# Mutations in a nanobody directed at SUKH-1

The target is the SMI1/KNR4 family protein SUKH-1 from Mucilaginibacter.

Target sequence: MEELEHLLTKYEFKKRVTPLKEGIIDSLRFQLPQDYRFYLENYEPFAEFIKVNFVRLWPGEELAEANDGYEFPEYRPGILGIGTNGGGEFIGIQFRKDGTHRIILSDFLNDNKEYFIEIGTSFFDMLVRLDNGREWFE

Starting nanobody, numbered sequentially along the chain: EVQLVESGGGLVQPGGSLTLSCAASGFSVSSYRMAWYRQAPGKKRELVAFISRKGITEYMDSVKGRFTISRDNAKNSVYLQMNSLRAEDTAVYYCAAKSKSLKPISWGQGTLVTVSS

A model of the two together, with the target as the first chain:
Amino acid sequence: MEELEHLLTKYEFKKRVTPLKEGIIDSLRFQLPQDYRFYLENYEPFAEFIKVNFVRLWPGEELAEANDGYEFPEYRPGILGIGTNGGGEFIGIQFRKDGTHRIILSDFLNDNKEYFIEIGTSFFDMLVRLDNGREWFE
Amino acid sequence: EVQLVESGGGLVQPGGSLTLSCAASGFSVSSYRMAWYRQAPGKKRELVAFISRKGITEYMDSVKGRFTISRDNAKNSVYLQMNSLRAEDTAVYYCAAKSKSLKPISWGQGTLVTVSS
């Protein structure tokens, strides 16, 4: 967590004034990874560049509604959408059957797994990759 | 068979407007997720506007406030209203549709939009 907090401070993520209500996270389709949950509980939504890439992370209060509205449960049952890159692609957490997860980028229409681009092995790793100036992969 | 036919492309001056149309056959546009993509020479095809079956829309940031995707069930068509056009909007625009099935995206043939003074 200390390394995650360092990156969040570096990019001036704003700490929450009002705590995210715990019942909101529990209503999601997935048990959230600890680093992303820590971010959601303690920080405001983010919408800025990290080096060369724009990152918009959806508010925790709106995650369930956004995922339902973009039809993630029906079209992408193993994915929790968490944001967008502002270029027609979403950022999501892919939960795998073996209990692992990763962070992916894909467009809003194409639900073929072959087109998922891994942008992190975790929320923290995604931030590390962005901080290193890596473009959205490939 | 699913078919998508785009129309409405052309040459327009910066600041101008165009309406792209996508006529669908073989399915109801209300039952599919629909999108407009564009591809400029030498660049990858990118999603410009998306509309879910529930009517929720998403746009790339560079077109938000200028472009509007909409659906007309009576004409079985999807539209892209493009206002305040800029030179960087020059591209071939493609209509796309995706059902719940594992079948690939259905694509139209594309319509060219050129924004030039």
């Amino acid at each position: 967590m200390e390394e995650l907090e360092h990156l969040l401070t570096k990019y001036e993520f704003k700490k929450r004034v009002t705590p995210l209500k715990e019942g909101i996270i529990d209503s999601l389709r997935f048990q959230l990874p600890q680093d992303y949950r820590f971010y959601l509980e303690n920080y405001e939504p983010f919408a800025e560049f990290i080096k060369v890439n724009f990152v918009r992370l959806w508010p925790g209060e709106e995650l369930a509604e956004a995922n339902d509205g973009y039809e993630f449960p029906e079209y992408r049952p193993g994915i929790l959408g968490i944001g967008t890159n502002g270029g027609g692609e979403f950022i999501g957490i892919q939960f795998r059957k073996d209990g692992t997860h990763r962070i992916i980028l894909s467009d809003f229409l194409n639900d073929n797994k072959e087109y998922f681009i891994e942008i992190g092995t975790s929320f923290f790793d995604m931030l590390v990759r962005l901080d290193n100036g890596r473009e959205w992969f490939e | 068979e699913v078919q998508l036919v785009e129309s409405g492309g052309g040459l327009v001056q910066p600041g101008g407007s165009l309406t792209l149309s996508c006529a669908a056959s073989g399915f109801s546009v209300s039952s599919y997720r629909m999108a407009w993509y564009r591809q400029a020479p030498g660049k990858k095809r990118e999603l410009v506007a998306f509309i879910s079956r529930k009517g929720i829309t998403e746009y790339m940031d560079s077109v938000k406030g200028r472009f509007t995707i909409s659906r007309d069930n009576a004409k079985n068509s999807v539209y892209l209203q493009m206002n305040s056009l800029r030179a960087e909007d020059t591209a071939v625009y493609y209509c796309a549709a995706k059902s719940k099935s594992l079948k690939p995206i259905s694509w139209g043939q594309g319509t060219l939009v050129t924004v030039s003074s």

All structures and outcomes are computed rather than measured, with each effect drawn from a comparison of predicted interfaces.

## Lys100 to Val

Lys100 to Val, in the binder's CDR3, reads as a large loss for predicted binding. The lysine lies against target Glu74 and Tyr75, whereas the valine candidate cannot be placed reliably. Reach or positive charge may matter in this background. The starting design remains the template, the best design so far.

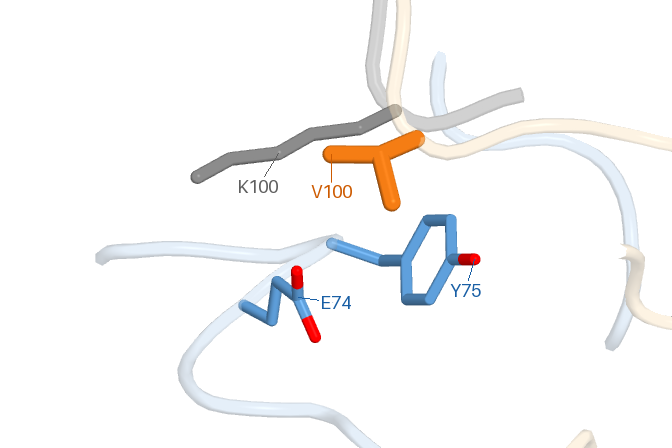
Lys100 to Val near target Glu74 and Tyr75, with the old side chain gray, the new one orange and target residues blue. These views use one predicted model apiece and draw its polar contacts as dashes; a bond that most other predictions lack is treated as absent in the text.

## Ser52 to Tyr

The Ser52 to Tyr variant is predicted to bind far worse. This CDR2 serine hydrogen-bonds to the backbone of target Gly69 and rests against Glu71. Tyrosine yields no dependable complex, perhaps because its ring cannot fit so near the target's main chain.

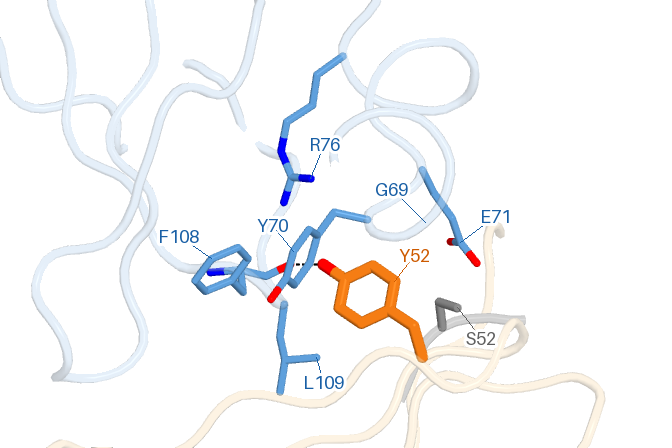
Ser52 to Tyr beside target Gly69, Tyr70 and Glu71.

## Ile56 to Ala

Ile56 to Ala, in CDR2, is favorable for modelled binding. Alanine keeps the isoleucine's contacts with target Gly69 and Tyr70, while target Glu71 now packs against binder Lys54 and no longer against binder Arg33. The smaller side chain may let the loop settle more comfortably. This candidate becomes the template.

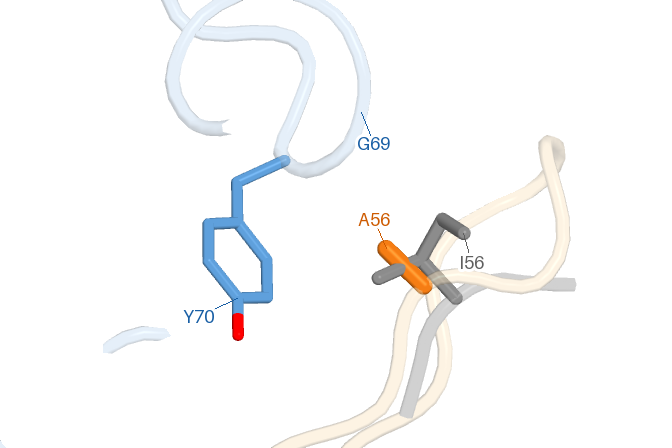
Ile56 to Ala with target Gly69 and Tyr70.

## Lys100 to Arg

With Lys100 to Arg, the binder is expected to hold the target much less tightly. Arginine preserves the positive charge beside target Glu74 and Tyr75, yet no convincing binding mode emerges. Charge alone therefore seems insufficient to explain the lysine's role.

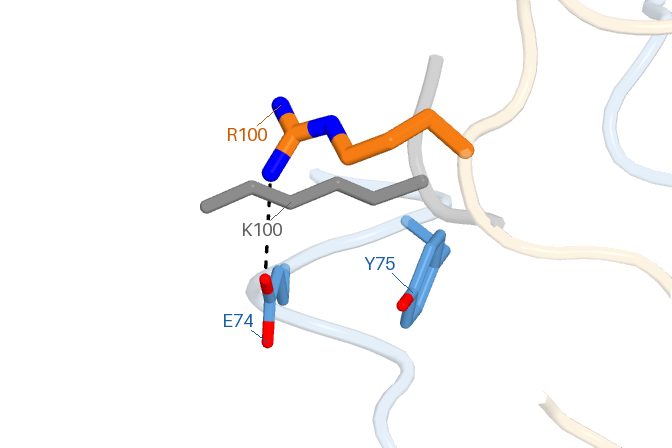
Lys100 to Arg near target Glu74 and Tyr75.

## Arg33 to Tyr, Arg53 to Leu, Thr57 to Ile and Glu58 to Asp

Together, these mutations amount to a large predicted loss. In the template, CDR1 Arg33 hydrogen-bonds to the backbone of target Phe108 and Leu109 and pairs with Asp111. In CDR2, Arg53 forms salt bridges with target Glu71 and Glu74, while Glu58 and the Thr57 backbone hydrogen-bond to target Tyr70. The candidate's placement is uncertain, and no single mutation can be blamed.

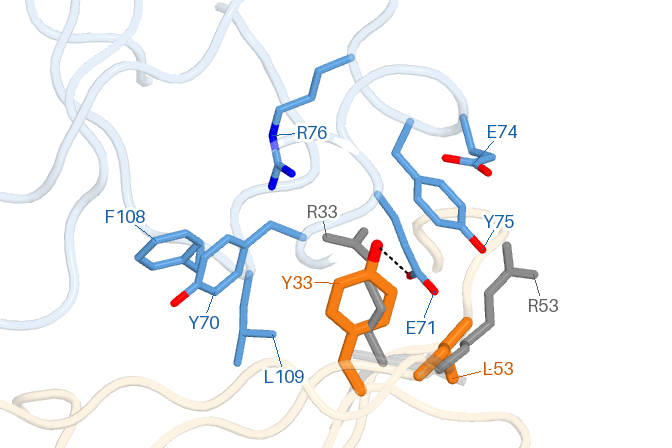
Arg33 to Tyr and Arg53 to Leu among target Glu71, Glu74, Tyr75 and Phe108.

## Val29 to Ile, Arg33 to Gly, Gly55 to Leu and Glu58 to Phe

This variant binds far worse in the prediction and has no well-defined position on the target. Binder Val29 and Gly55 make no steady contact beforehand. Glycine removes the Arg33 side chain, and phenylalanine cannot reproduce the hydrogen bond from Glu58 to target Tyr70. Either could contribute, but their effects are not separated.

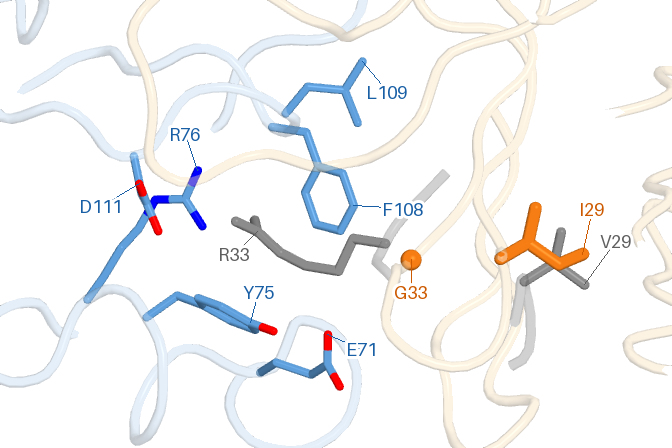
Arg33 to Gly and Val29 to Ile, with target Tyr75, Phe108, Leu109 and Asp111.

## Arg33 to Phe, Phe50 to Ile, Ala56 to Leu and Ala97 to Phe

This combination is strongly unfavorable for computed binding and leaves no trustworthy complex. Binder Phe50 normally sits against target Tyr70, Phe108 and Leu109, the last of which binder Ala97 only grazes. The mutations redistribute bulk around this hydrophobic patch, enlarge position 56 again and remove the polar bonds of Arg33. Hydrophobicity apparently cannot substitute for fit, though the individual causes are unknown.

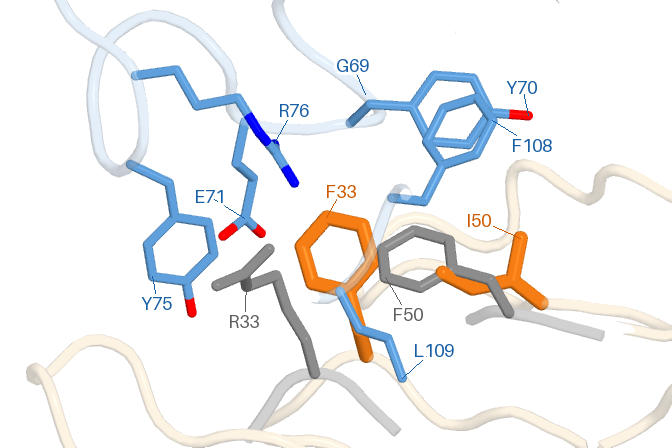
Arg33 to Phe and Phe50 to Ile near target Tyr70, Tyr75, Phe108 and Leu109.

## Lys98 to Met

With Lys98 to Met, in CDR3, predicted binding is much weaker. The lysine rests on target Leu109 and forms a salt bridge with Asp111. Methionine offers a similarly long chain without the charge and gives no reliable placement, suggesting that the salt bridge matters.

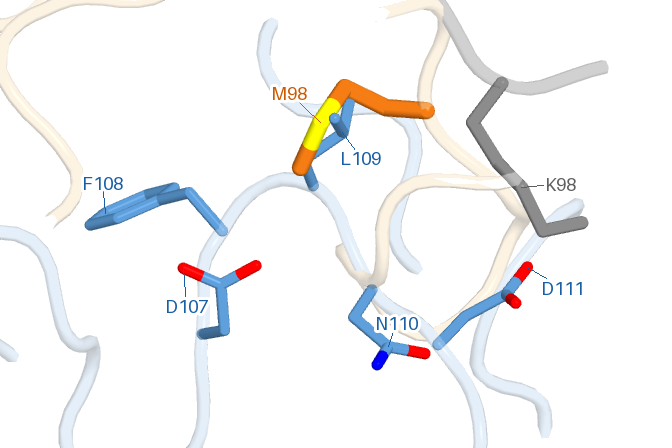
Lys98 to Met, overlaid on the template's pose, near target Leu109 and Asp111.

## Arg33 to Val

Arg33 to Val registers as a large loss for modelled binding, with the complex left unresolved. Valine cannot supply the arginine's bonds to target Asp111 or to the backbone of Phe108 and Leu109. It may also be too short to reach target Tyr75.

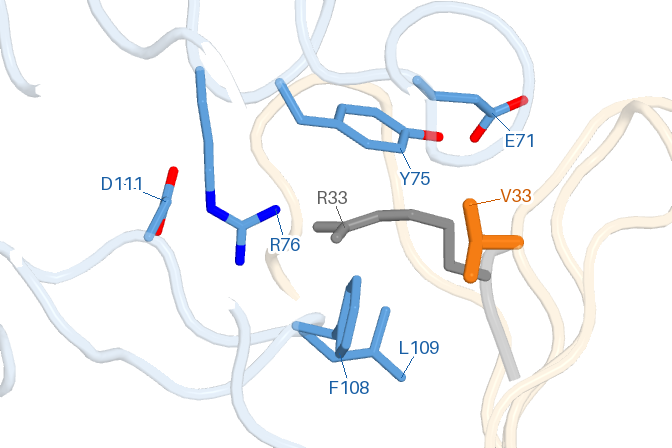
Arg33 to Val with target Tyr75, Phe108, Leu109 and Asp111.

## Ala35 to Glu

The Ala35 to Glu variant is expected to bind far worse. This small CDR1 residue touches target Leu109, and its replacement yields no credible binding mode. Glutamate plausibly crowds a nonpolar contact while bringing negative charge toward target Asp107.

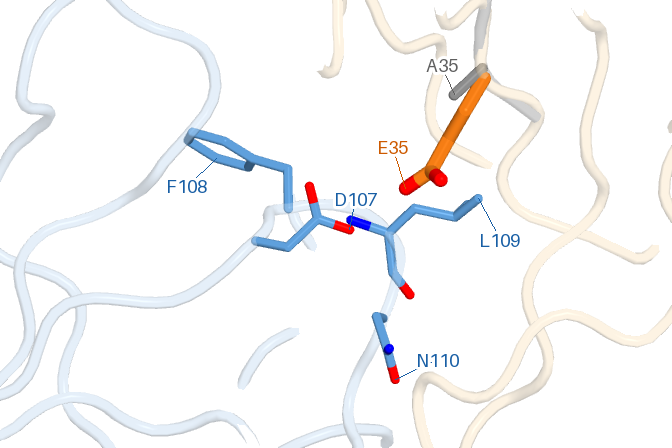
Ala35 to Glu, overlaid on the template's pose, beside target Asp107 and Leu109.

## Arg33 to Gln

Arg33 to Gln is favorable for predicted binding. Glutamine stays against target Tyr75 and trades the arginine's polar contacts for hydrogen bonds to target Glu71 and the Tyr70 backbone. It also removes a positive charge near target Arg76. Relieving that repulsion while remaining polar may outweigh losing the salt bridge to target Asp111 and the hydrogen bond from binder Arg53 to target Tyr75. Gln33 joins Ala56 in the template.

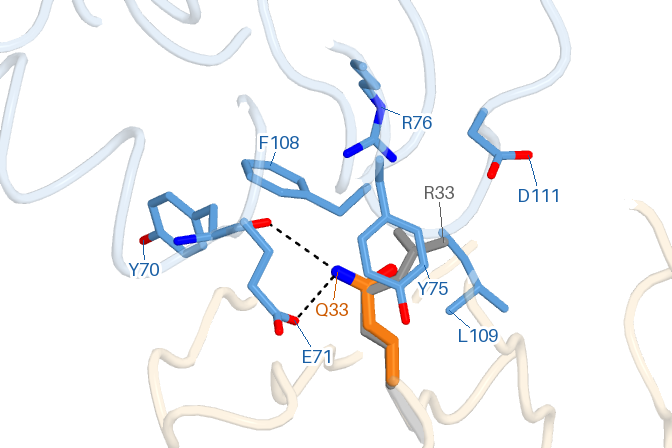
Arg33 to Gln among target Tyr70, Glu71, Tyr75 and Arg76.

## Lys100 to Arg in the Gln33 background

With Lys100 to Arg, the updated binder is predicted to bind much less avidly. Here the lysine contacts target Glu74 and Tyr75, and its backbone hydrogen-bonds to the latter. Arginine again leaves the placement uncertain, possibly because its broad guanidinium group fits poorly.

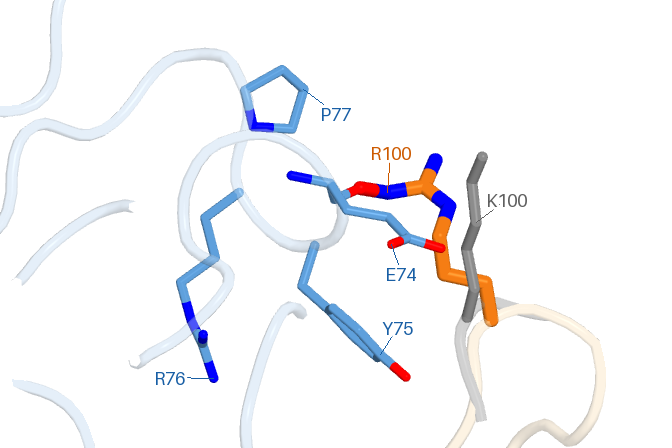
Lys100 to Arg with target Glu74, Tyr75, Arg76 and Pro77.

## Val29 to Ile, Ser31 to Gly, Glu58 to His and Lys100 to Val

Together, these mutations amount to a large gain for computed binding. His58 gives up the glutamate's hydrogen bond to target Tyr70 but still packs against Tyr70 and Phe108, adding contact with Thr84 and a hydrogen bond to the Gly87 backbone. Binder Val100 retains contact with target Glu74 and Tyr75. In CDR1, Gly31 only brushes target Tyr75, and Ile29 has no steady partner.

Elsewhere, binder Lys54 gains a hydrogen bond to the backbone of target Asp68, and binder Lys64 is no longer near the like charge of target Arg56. Credit cannot be assigned from this candidate alone. Since Val100 is strongly disfavored in the starting design, its effect seems to depend on context. All four mutations enter the template.

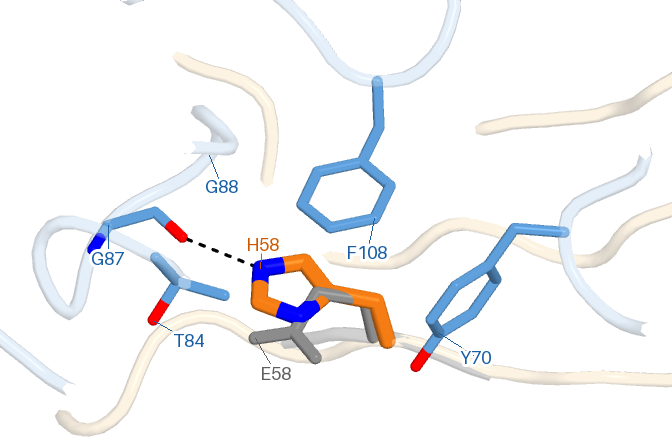
Glu58 to His beside target Tyr70, Thr84, Gly87 and Phe108.

## Pro104 to Asp

The Pro104 to Asp variant is predicted to bind better. Neither residue at this CDR3 position touches the target consistently, so contacts do not explain the gain. A change in loop flexibility is one possibility. Asp104 is carried forward.

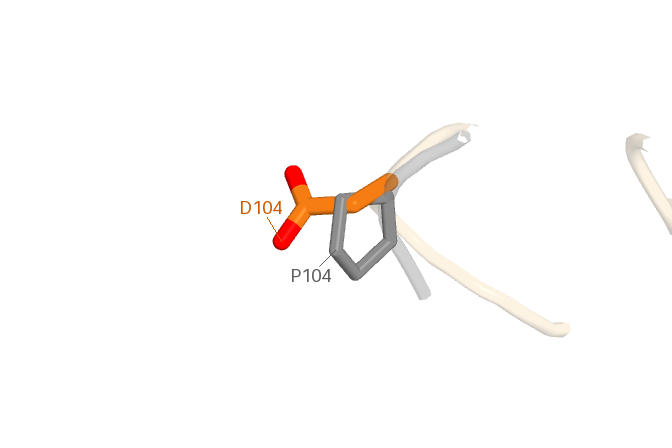
Pro104 to Asp, with no target residue close enough to draw.

## Gly31 to Ser, Gln33 to Gly, His58 to Phe and Lys103 to Arg

This set is strongly unfavorable for modelled binding and gives no dependable complex. It removes the side chain through which Gln33 bonds to target Tyr70 and Glu71, and the polar ring through which His58 bonds to target Gly87. Binder Gly31 and Lys103 have little or no contact to lose. The missing hydrogen bonds are a plausible cause, although no mutation is isolated.

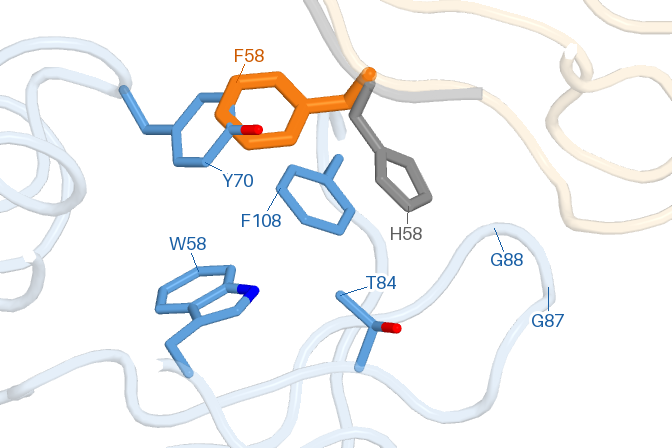
His58 to Phe, overlaid on the template's pose, near target Tyr70, Thr84, Gly87 and Phe108.

## Gly55 to Leu

With Gly55 to Leu, the binder is expected to bind much as before. This CDR2 position lacks steady target contact with either residue. Neighboring Lys54 loses its hydrogen bond to the backbone of target Asp68, apparently at little cost. The template keeps glycine.

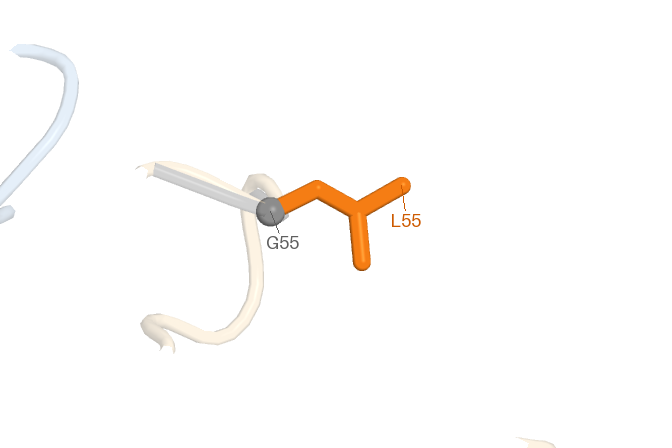
Gly55 to Leu, with no target residue within drawing range.

## Arg53 to Gly

Arg53 to Gly makes little difference to predicted binding. Glycine loses the salt bridges to target Glu71 and Glu74 and the packing against Glu71 and Tyr75, but keeps its backbone hydrogen bond to Glu71. Binder Lys54 now pairs with target Glu74, and binder Ser52 touches target Tyr70, which may compensate. The template retains Arg53.

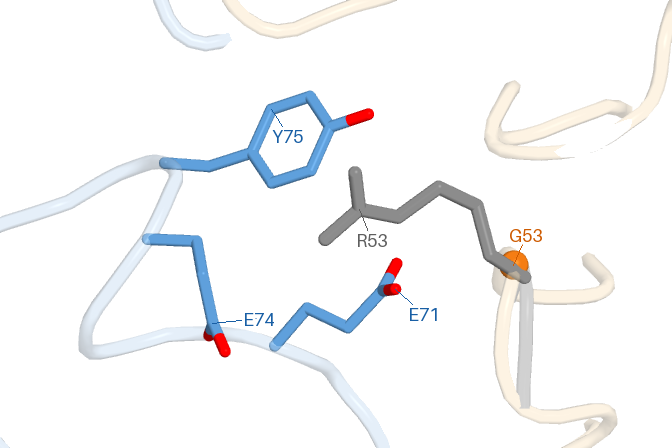
Arg53 to Gly near target Glu71, Glu74 and Tyr75.

## His58 to Glu

The His58 to Glu variant binds worse in the prediction. Glutamate restores the hydrogen bond to target Tyr70 but loses contact with Thr84 and Gly87, and binder Lys64 again approaches target Arg56. This isolated reversal supports a contribution from histidine to the earlier combined gain, without showing that it explains all of it. His58 stays.

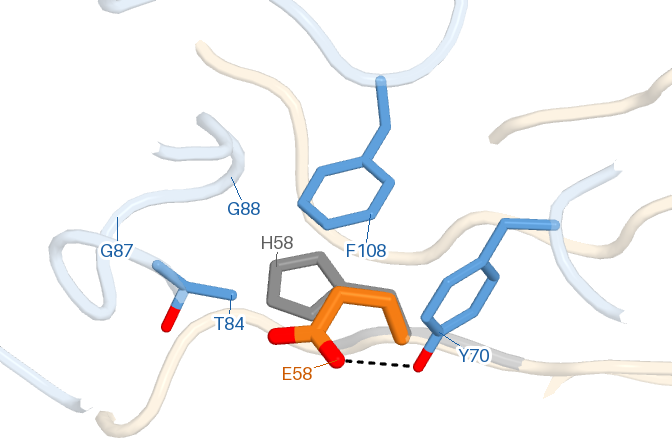
His58 to Glu with target Tyr70, Thr84, Gly87 and Phe108.

## The resulting design

The best design carries Val29 to Ile, Ser31 to Gly, Arg33 to Gln, Ile56 to Ala, Glu58 to His, Lys100 to Val and Pro104 to Asp. It is predicted to bind far better than the starting nanobody, and its interface is modelled with confidence.

Final sequence: EVQLVESGGGLVQPGGSLTLSCAASGFSISGYQMAWYRQAPGKKRELVAFISRKGATHYMDSVKGRFTISRDNAKNSVYLQMNSLRAEDTAVYYCAAKSVSLKDISWGQGTLVTVSS

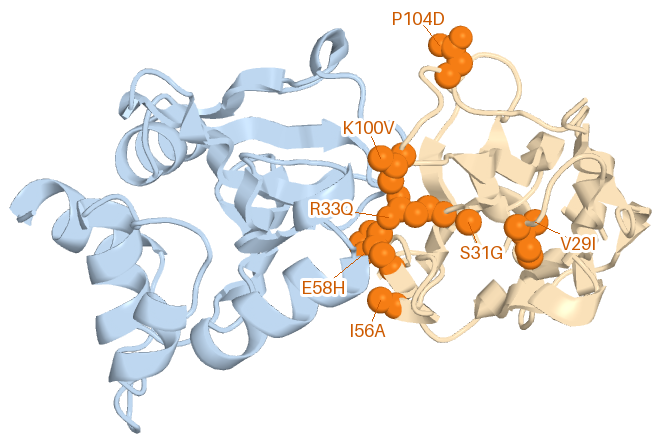
The final complex, with the target pale blue, the binder pale orange and the mutated side chains as orange spheres.

## What the target wants from a binder

The predictions favor close coverage of target Tyr70, Phe108 and Leu109, surrounded by well-placed polar groups. Binder Phe50 and Ala35 sit on this patch, and histidine at 58 extends the contact toward target Thr84 and Gly87. At binder position 33, near target Arg76, neutral, hydrogen-bonding glutamine does best. Lysine is favored at 98, opposite target Asp111, as are small side chains at 35, 52 and 56. Framework Tyr37 and Asp61 bond to target Asp107 and Arg56, respectively, but their importance is untested.

The predictions disfavor valine at binder position 33, glutamate at 35, a bulky tyrosine at 52, uncharged methionine at 98 and arginine at 100. Valine at 100 is accommodated only alongside other mutations, and aspartate at 104 helps without a direct contact. Positions 53 and 55 tolerate the single mutations tried, so a salt bridge may be dispensable where a neighbor can take over.